# Designing a minibinder for a Halodesulfovibrio YhcH/YjgK/YiaL family protein

Target sequence: MIVDILENIDTYECLSPHFATAFEFMRRTDLATLPDGQYEIDGRTVFATVFRGQGKKATEAKMEAHNEYIDIQFVLQGTEKMGWKARSTMSSVAEEPEEYPDVFFYDEEPVSWSTVQSGAYAIFFPEDAHMPLISDGEIHKVIIKVAVA

Starting binder: RRRAVRRLRRRLRRLRRRYPTAPRFDRGPDPVDPDDLPDDLRELAEEALELGRDDGVSVSRAEFDGRPRVVFMFRNELSDDQPFIPFAFELV

Folding the sequences together gives this model.
Amino acid sequence: MIVDILENIDTYECLSPHFATAFEFMRRTDLATLPDGQYEIDGRTVFATVFRGQGKKATEAKMEAHNEYIDIQFVLQGTEKMGWKARSTMSSVAEEPEEYPDVFFYDEEPVSWSTVQSGAYAIFFPEDAHMPLISDGEIHKVIIKVAVA
Amino acid sequence: RRRAVRRLRRRLRRLRRRYPTAPRFDRGPDPVDPDDLPDDLRELAEEALELGRDDGVSVSRAEFDGRPRVVFMFRNELSDDQPFIPFAFELV
């Protein structure tokens, strides 16, 4: 996993051929004014979700992972805690909902936590089980999915 | 209101099975006028607008490859990094 600020993001461009496209979206000057919803940036290869909502308690959330997508979790407003555990150390998948392909839920708890503030992001690869959206307050964030392939 | 959201989502799921359109767009989302939609989508869009964001529902217009679409979004309570469930319908 990666946790960093937007000003440093070009350092990570070499990690995916599609990151340049994703990073361009993150730099939009109108990003903070975009309505909530889903935005296709490059078809199914790169797409984003703009979200405004109340954070969760860790007791209300589950660890999740994805096979086909890298997650960029960019916080625009608020302070979000994001739990992490190496996916290879997880026991077994607790749930794979039919309605949400490429989502694998686990009952195990995070082993480490990152505090991600306004202007910072986390990048979760398929090897990174994660528990985002933990906060006492409201979160305004952009979640970018980048295809592995 | 939760019952109404579930009925709307069920109707959209049924319609999507009949007319599958990927939830893709390259322009939008923009406000939707239900009067610009076919009758079956108009009714669904009016219901979505009445429910609104507070009930976890939105509807908008969009485009993909120059083709107009209507997009319904439902808040997803199961996944924290896929916060919306989209249904898209091509209008042509």

All structures and binding outcomes here are computed, and none has been measured.

## Design 1

Would the binder with F25S and M73R bind better or worse than the starting design?

Prediction: Better. Binder F25 rests against target Q38 and Y39, whereas S25 only grazes target E40. Binder R73 keeps methionine's contact with target G37 but loses Q38. Elsewhere, binder R75 gains a hydrogen bond to the target's Q54 backbone. The local contacts do not explain the gain, but this becomes the current lead.

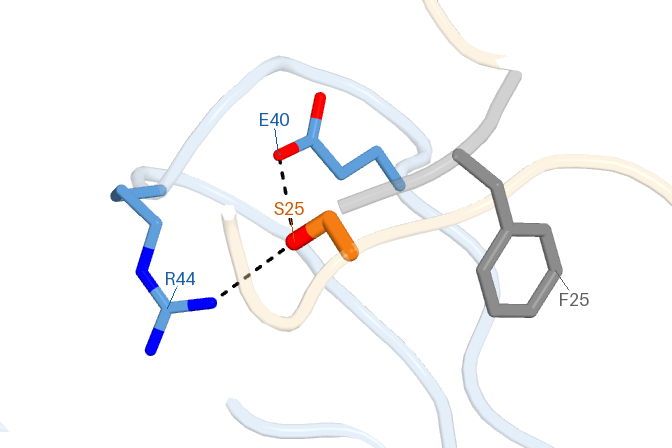
F25S near target E40 and R44, with the old binder overlaid on the new pose: old side chain gray, new orange, target residues blue. The close-ups each come from a single predicted structure, whose polar contacts are dashed; only those that persist from model to model count as bonds in the text.

## Design 2

How does binding shift, if at all, with R75E, L78P and Q82F?

Prediction: Sharply downward, with no reliable bound arrangement. In the current lead, binder R75 contacts target F51 and Q54, and binder L78 meets target Y100 and F105. Charge reversal or proline's restricted backbone may disrupt these contacts.

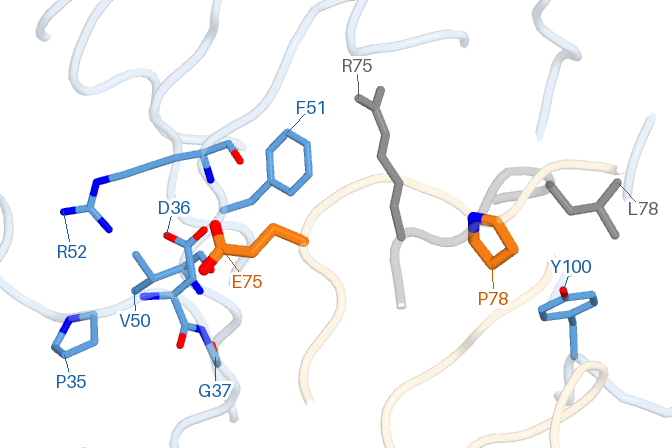
R75E and L78P overlaid on the earlier pose, with target D36, F51 and Y100.

## Design 3

What would you expect from S25N, R53F, R73M and Q82V?

Prediction: Much weaker binding, with no dependable placement. In the current lead, binder R53 lies against target R52, and binder R73 against target G37. The starting design accommodates M73, so the cause is unclear.

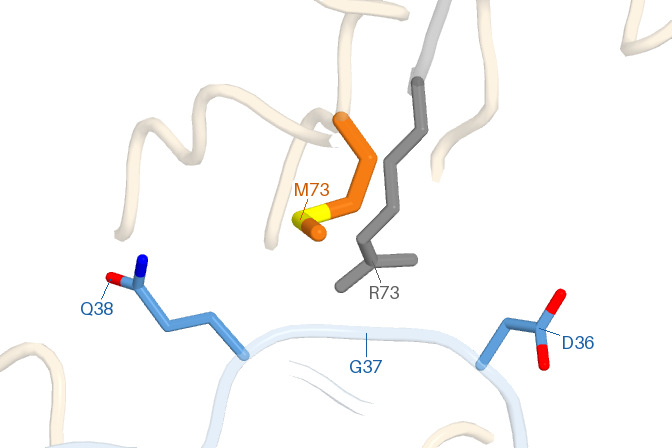
R73M with target D36, G37 and Q38.

## Design 4

How do L78Q, D81S and Q82H affect the bound state?

Prediction: It is greatly stabilised. Binder D81 forms a salt bridge with target K145 but sits near the target's acidic E64 and D71. Neutral S81 gives up that bridge and hydrogen-bonds to target E64 and H66, plausibly relieving repulsion.

Binder Q78 hydrogen-bonds to target Y100, which leucine's side chain cannot do, and binder H82 settles against the same residue. Any of the three may contribute, and all enter the current lead.

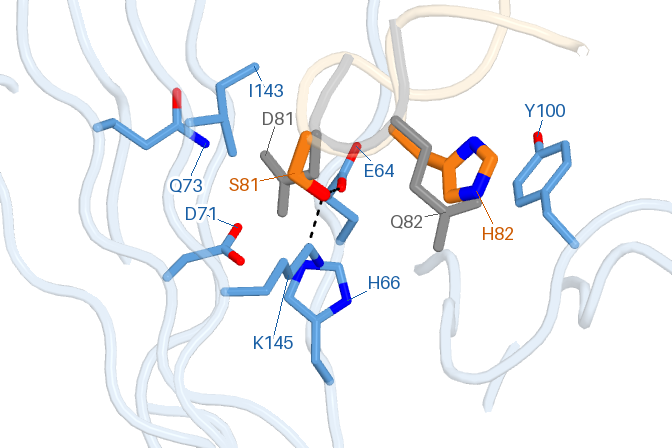
D81S and Q82H with target E64, H66, D71, Y100 and K145.

## Design 5

Do D35A, R53S, D80G and V92D improve binding?

Prediction: Yes, an improvement. Binder G80 keeps the backbone hydrogen bond to target E64 while removing a negative charge beside it. This may outweigh losing aspartate's salt bridge to target K56 and contacts with target P132 and L133. Binder S81 also gains hydrogen bonds to target Q73 and H130.

R53S sacrifices a salt bridge to target E138, while binder positions 35 and 92 make no lasting contact before or after. All four substitutions carry forward into the current lead.

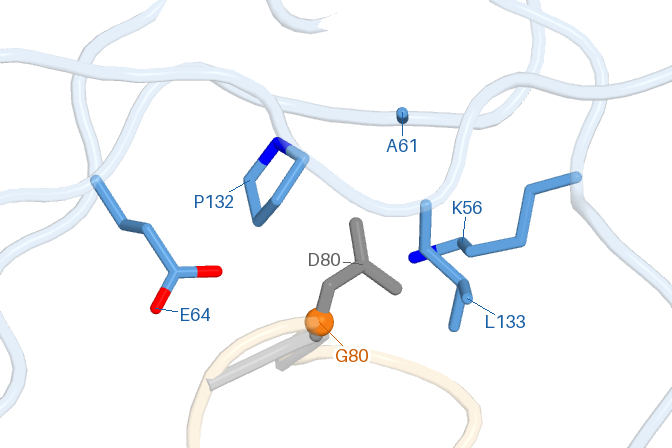
D80G with target K56, E64, P132 and L133.

## Design 6

Would the design with G80N, S81L and H82I bind the target better or worse than the current lead?

Prediction: Far worse, and no trustworthy complex emerges. Binder S81 hydrogen-bonds to target E64, D71, Q73 and H130. Leucine is bulkier and lacks a hydroxyl, so it probably suits this polar pocket poorly, though the neighbouring substitutions may also matter.

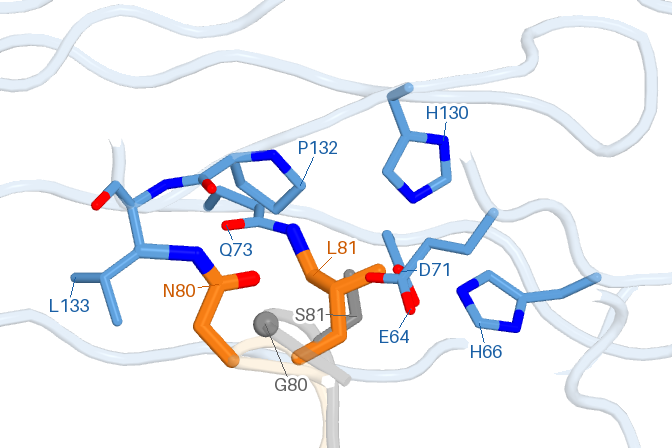
S81L and G80N with target E64, D71, Q73 and H130.

## Design 7

Which way, if any, does binding shift with F64R, Q78K and H82F?

Prediction: Steeply downward. Binder R64 and K78 form salt bridges to target E40 and E95 respectively, and binder F82 reaches target H66 and K145. However, binder R24 loses its bridge to target E40, and Q78K removes the hydrogen bond to target Y100. New charge pairs may be displacing more useful interactions.

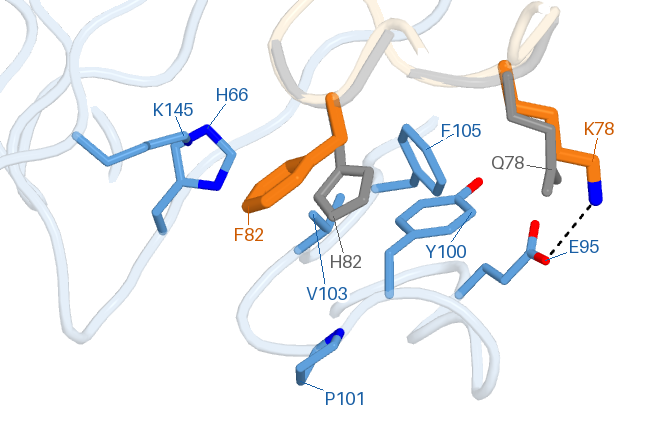
Q78K and H82F with target H66, E95, Y100 and K145.

## Design 8

What should we expect from T21V, S25F, P29Q and S81D?

Prediction: Much weaker binding. Binder D81 regains its bridge to target K145 but again puts negative charge beside target E64 and D71, a likely penalty. Binder F25 now contacts target E40 and R44, which binder R24 loses. P29Q trades target Y39 for D36, and binder position 21 stays out of steady contact.

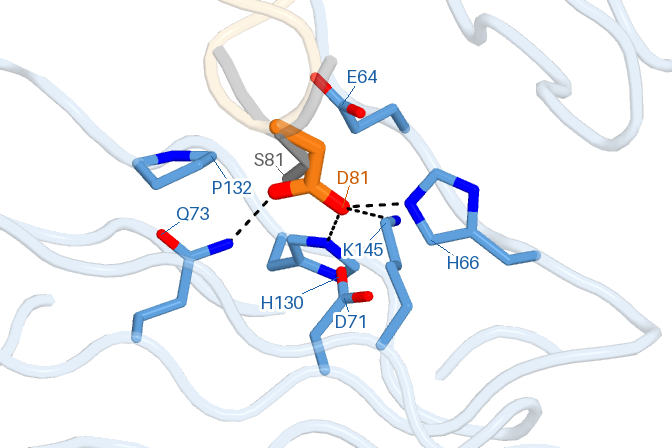
S81D with target E64, D71 and K145.

## Design 9

What is the impact of S25F, N76D and S81D on the bound state?

Prediction: It is strongly destabilised, leaving the binder's position uncertain. Aspartates replace the binder's neutral N76, which hydrogen-bonds to target Y100, and S81, which faces target E64 and D71. Repulsion is again plausible, although S25F also recurs.

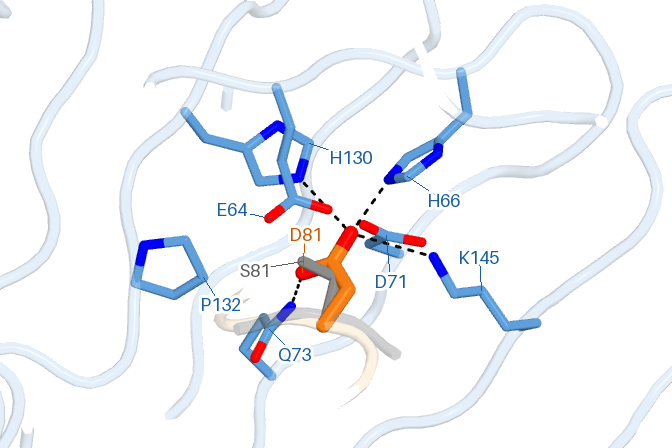
S81D with target E64, H66, D71 and H130.

## Design 10

Is the design with R24Q, N76Y, Q78Y and P83Y an improvement?

Prediction: No, a large regression, without a credible binding geometry. Binder P83 nestles against target T49, F51 and I143, where tyrosine may not fit. The other tyrosines could crowd the loop near target Y100, and R24Q removes the charge paired with target E40.

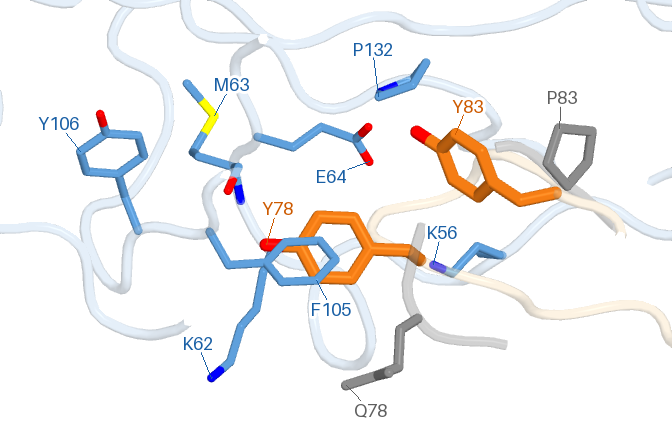
Q78Y and P83Y overlaid on the earlier pose, with target K56, E64 and F105.

## Design 11

Would the design with S25N, R75E and F84N bind better or worse than the current lead?

Prediction: Far worse, and the binder cannot be reliably placed. Binder R75 and F84 both lie against target F51 in the current lead. Shorter polar replacements would probably cover this aromatic surface less well.

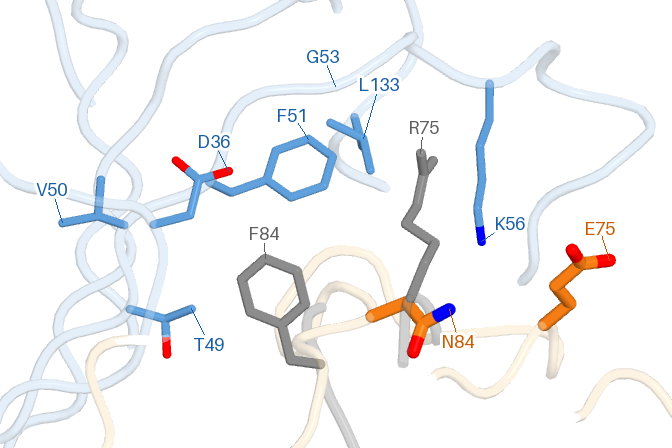
F84N and R75E with target D36, T49 and F51.

## Design 12

How does binding respond to S79T, F84V and I85V?

Prediction: It falls sharply, with no convincing complex. Binder S79 hydrogen-bonds to target E64 beside target Y100 and F105, where an extra methyl could be awkward. The smaller valines may weaken contact with target F51 and Y100.

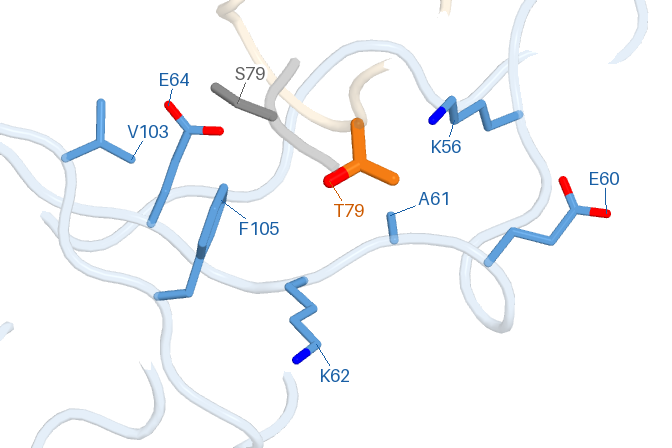
S79T with target E64, V103 and F105.

## Design 13

What would you expect with S25N, N76Y, S79V and I85W?

Prediction: Much weaker binding, with the bound arrangement unresolved. Binder N76, S79 and I85 all touch target Y100, so larger residues may crowd it. Valine also lacks the hydroxyl that bonds to target E64.

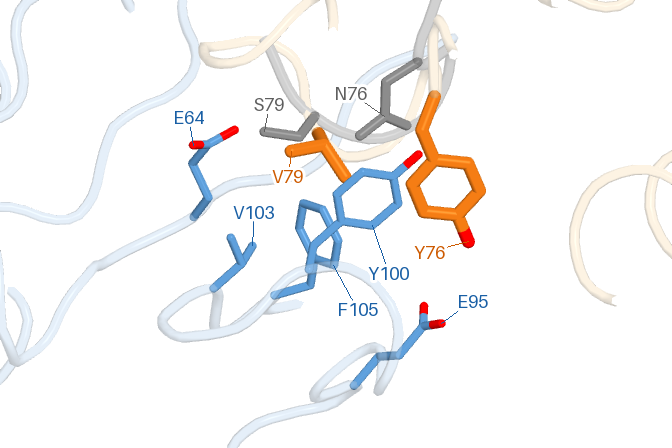
S79V and N76Y with target E64, Y100 and F105.

## Design 14

What do P23S, R75L, N76R and S81V do to the bound state?

Prediction: They greatly destabilise it, and no clear placement remains. Valine cannot reproduce binder S81's side-chain hydrogen bonds in the polar pocket. The bonds from binder R75 and N76 to target Q54 and Y100 are also at risk.

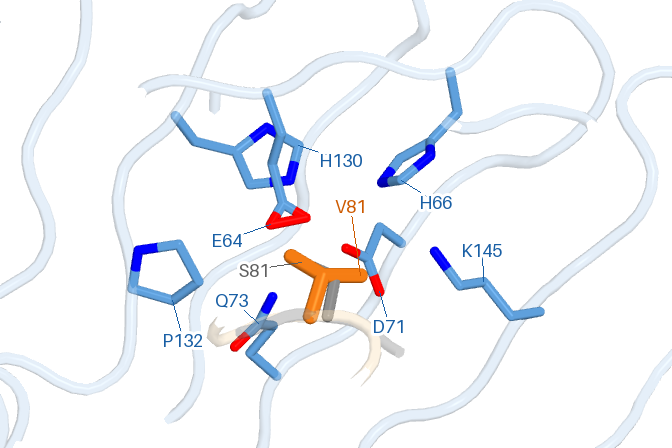
S81V with target E64, D71, Q73 and H130.

## Design 15

Do G28V and Q78Y improve on the current lead?

Prediction: No, a large regression. Binder Y78 retains contact with target K56 and F105 but loses glutamine's hydrogen bonds to target E95 and Y100. Binder V28 reaches target P35, while binder P29 leaves target Y39 and binder R24 loses its bridge to target E40. Either loop could be responsible.

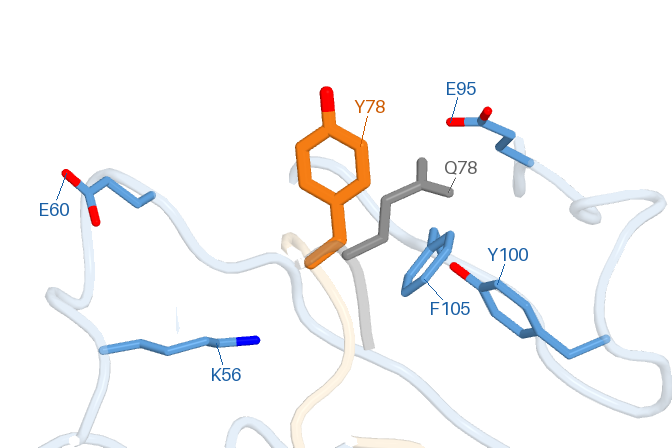
Q78Y with target K56, E95, Y100 and F105.

## Design 16

Would the design with R16A and R24P bind the target better or worse than the current lead?

Prediction: Far worse. Binder R16 only brushes target E99, and alanine makes no steady contact. Binder P24 touches target Q38 but cannot replace arginine's salt bridge to target E40. That loss seems the likelier cause, though neither substitution is tested alone.

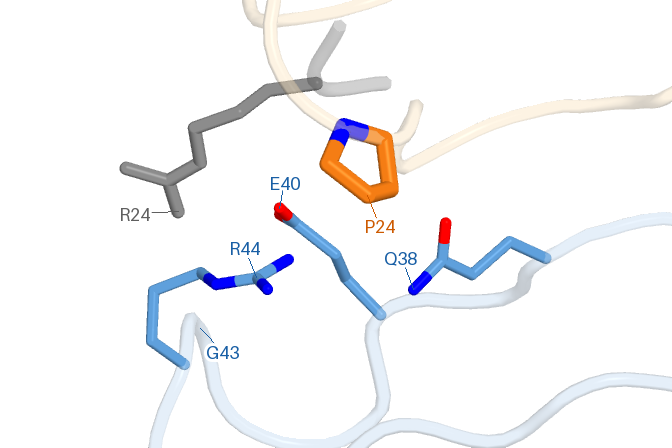
R24P with target Q38, E40 and R44.

## The overall best design

Design 5 has the best predicted binding, far better than the start. It carries F25S, D35A, R53S, M73R, L78Q, D80G, D81S, Q82H and V92D.

Final sequence: RRRAVRRLRRRLRRLRRRYPTAPRSDRGPDPVDPADLPDDLRELAEEALELGSDDGVSVSRAEFDGRPRVVFRFRNEQSGSHPFIPFAFELD

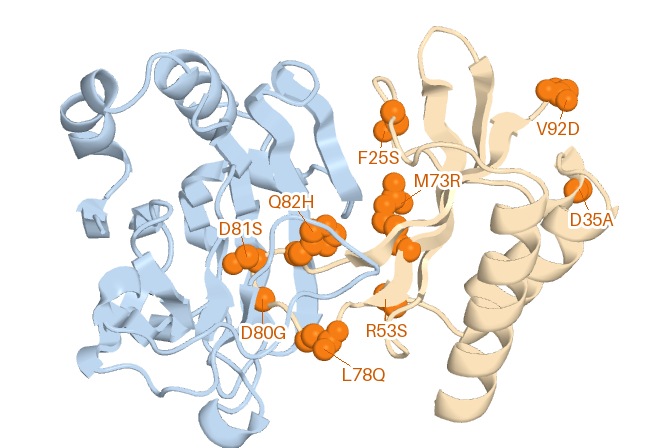
The final complex, with the target pale blue, the binder pale orange and side chains that differ from the start as orange spheres.

## What this target wants from a binder

Because substitutions come in groups, preferences at single positions are inferences.

The predictions favor small, uncharged binder residues near target E64 and D71: serine at 79 and 81 for hydrogen bonding, with glycine at 80. Around target Y100, they favor the binder's neutral amides N76 and Q78, supported by H82 and I85. Binder P83, aromatic F84 and the long side chain of R75 cover target F51. Positively charged binder R24 pairs with target E40, a bridge missing from every unsuccessful design whose contacts can be resolved.

The predictions argue against acidic residues at binder positions 80 and 81, hydrophobic replacements for the loop serines, bulky aromatics at 76 and 78, and smaller residues at 84. They also disfavor adding contacts at the expense of the existing polar interactions.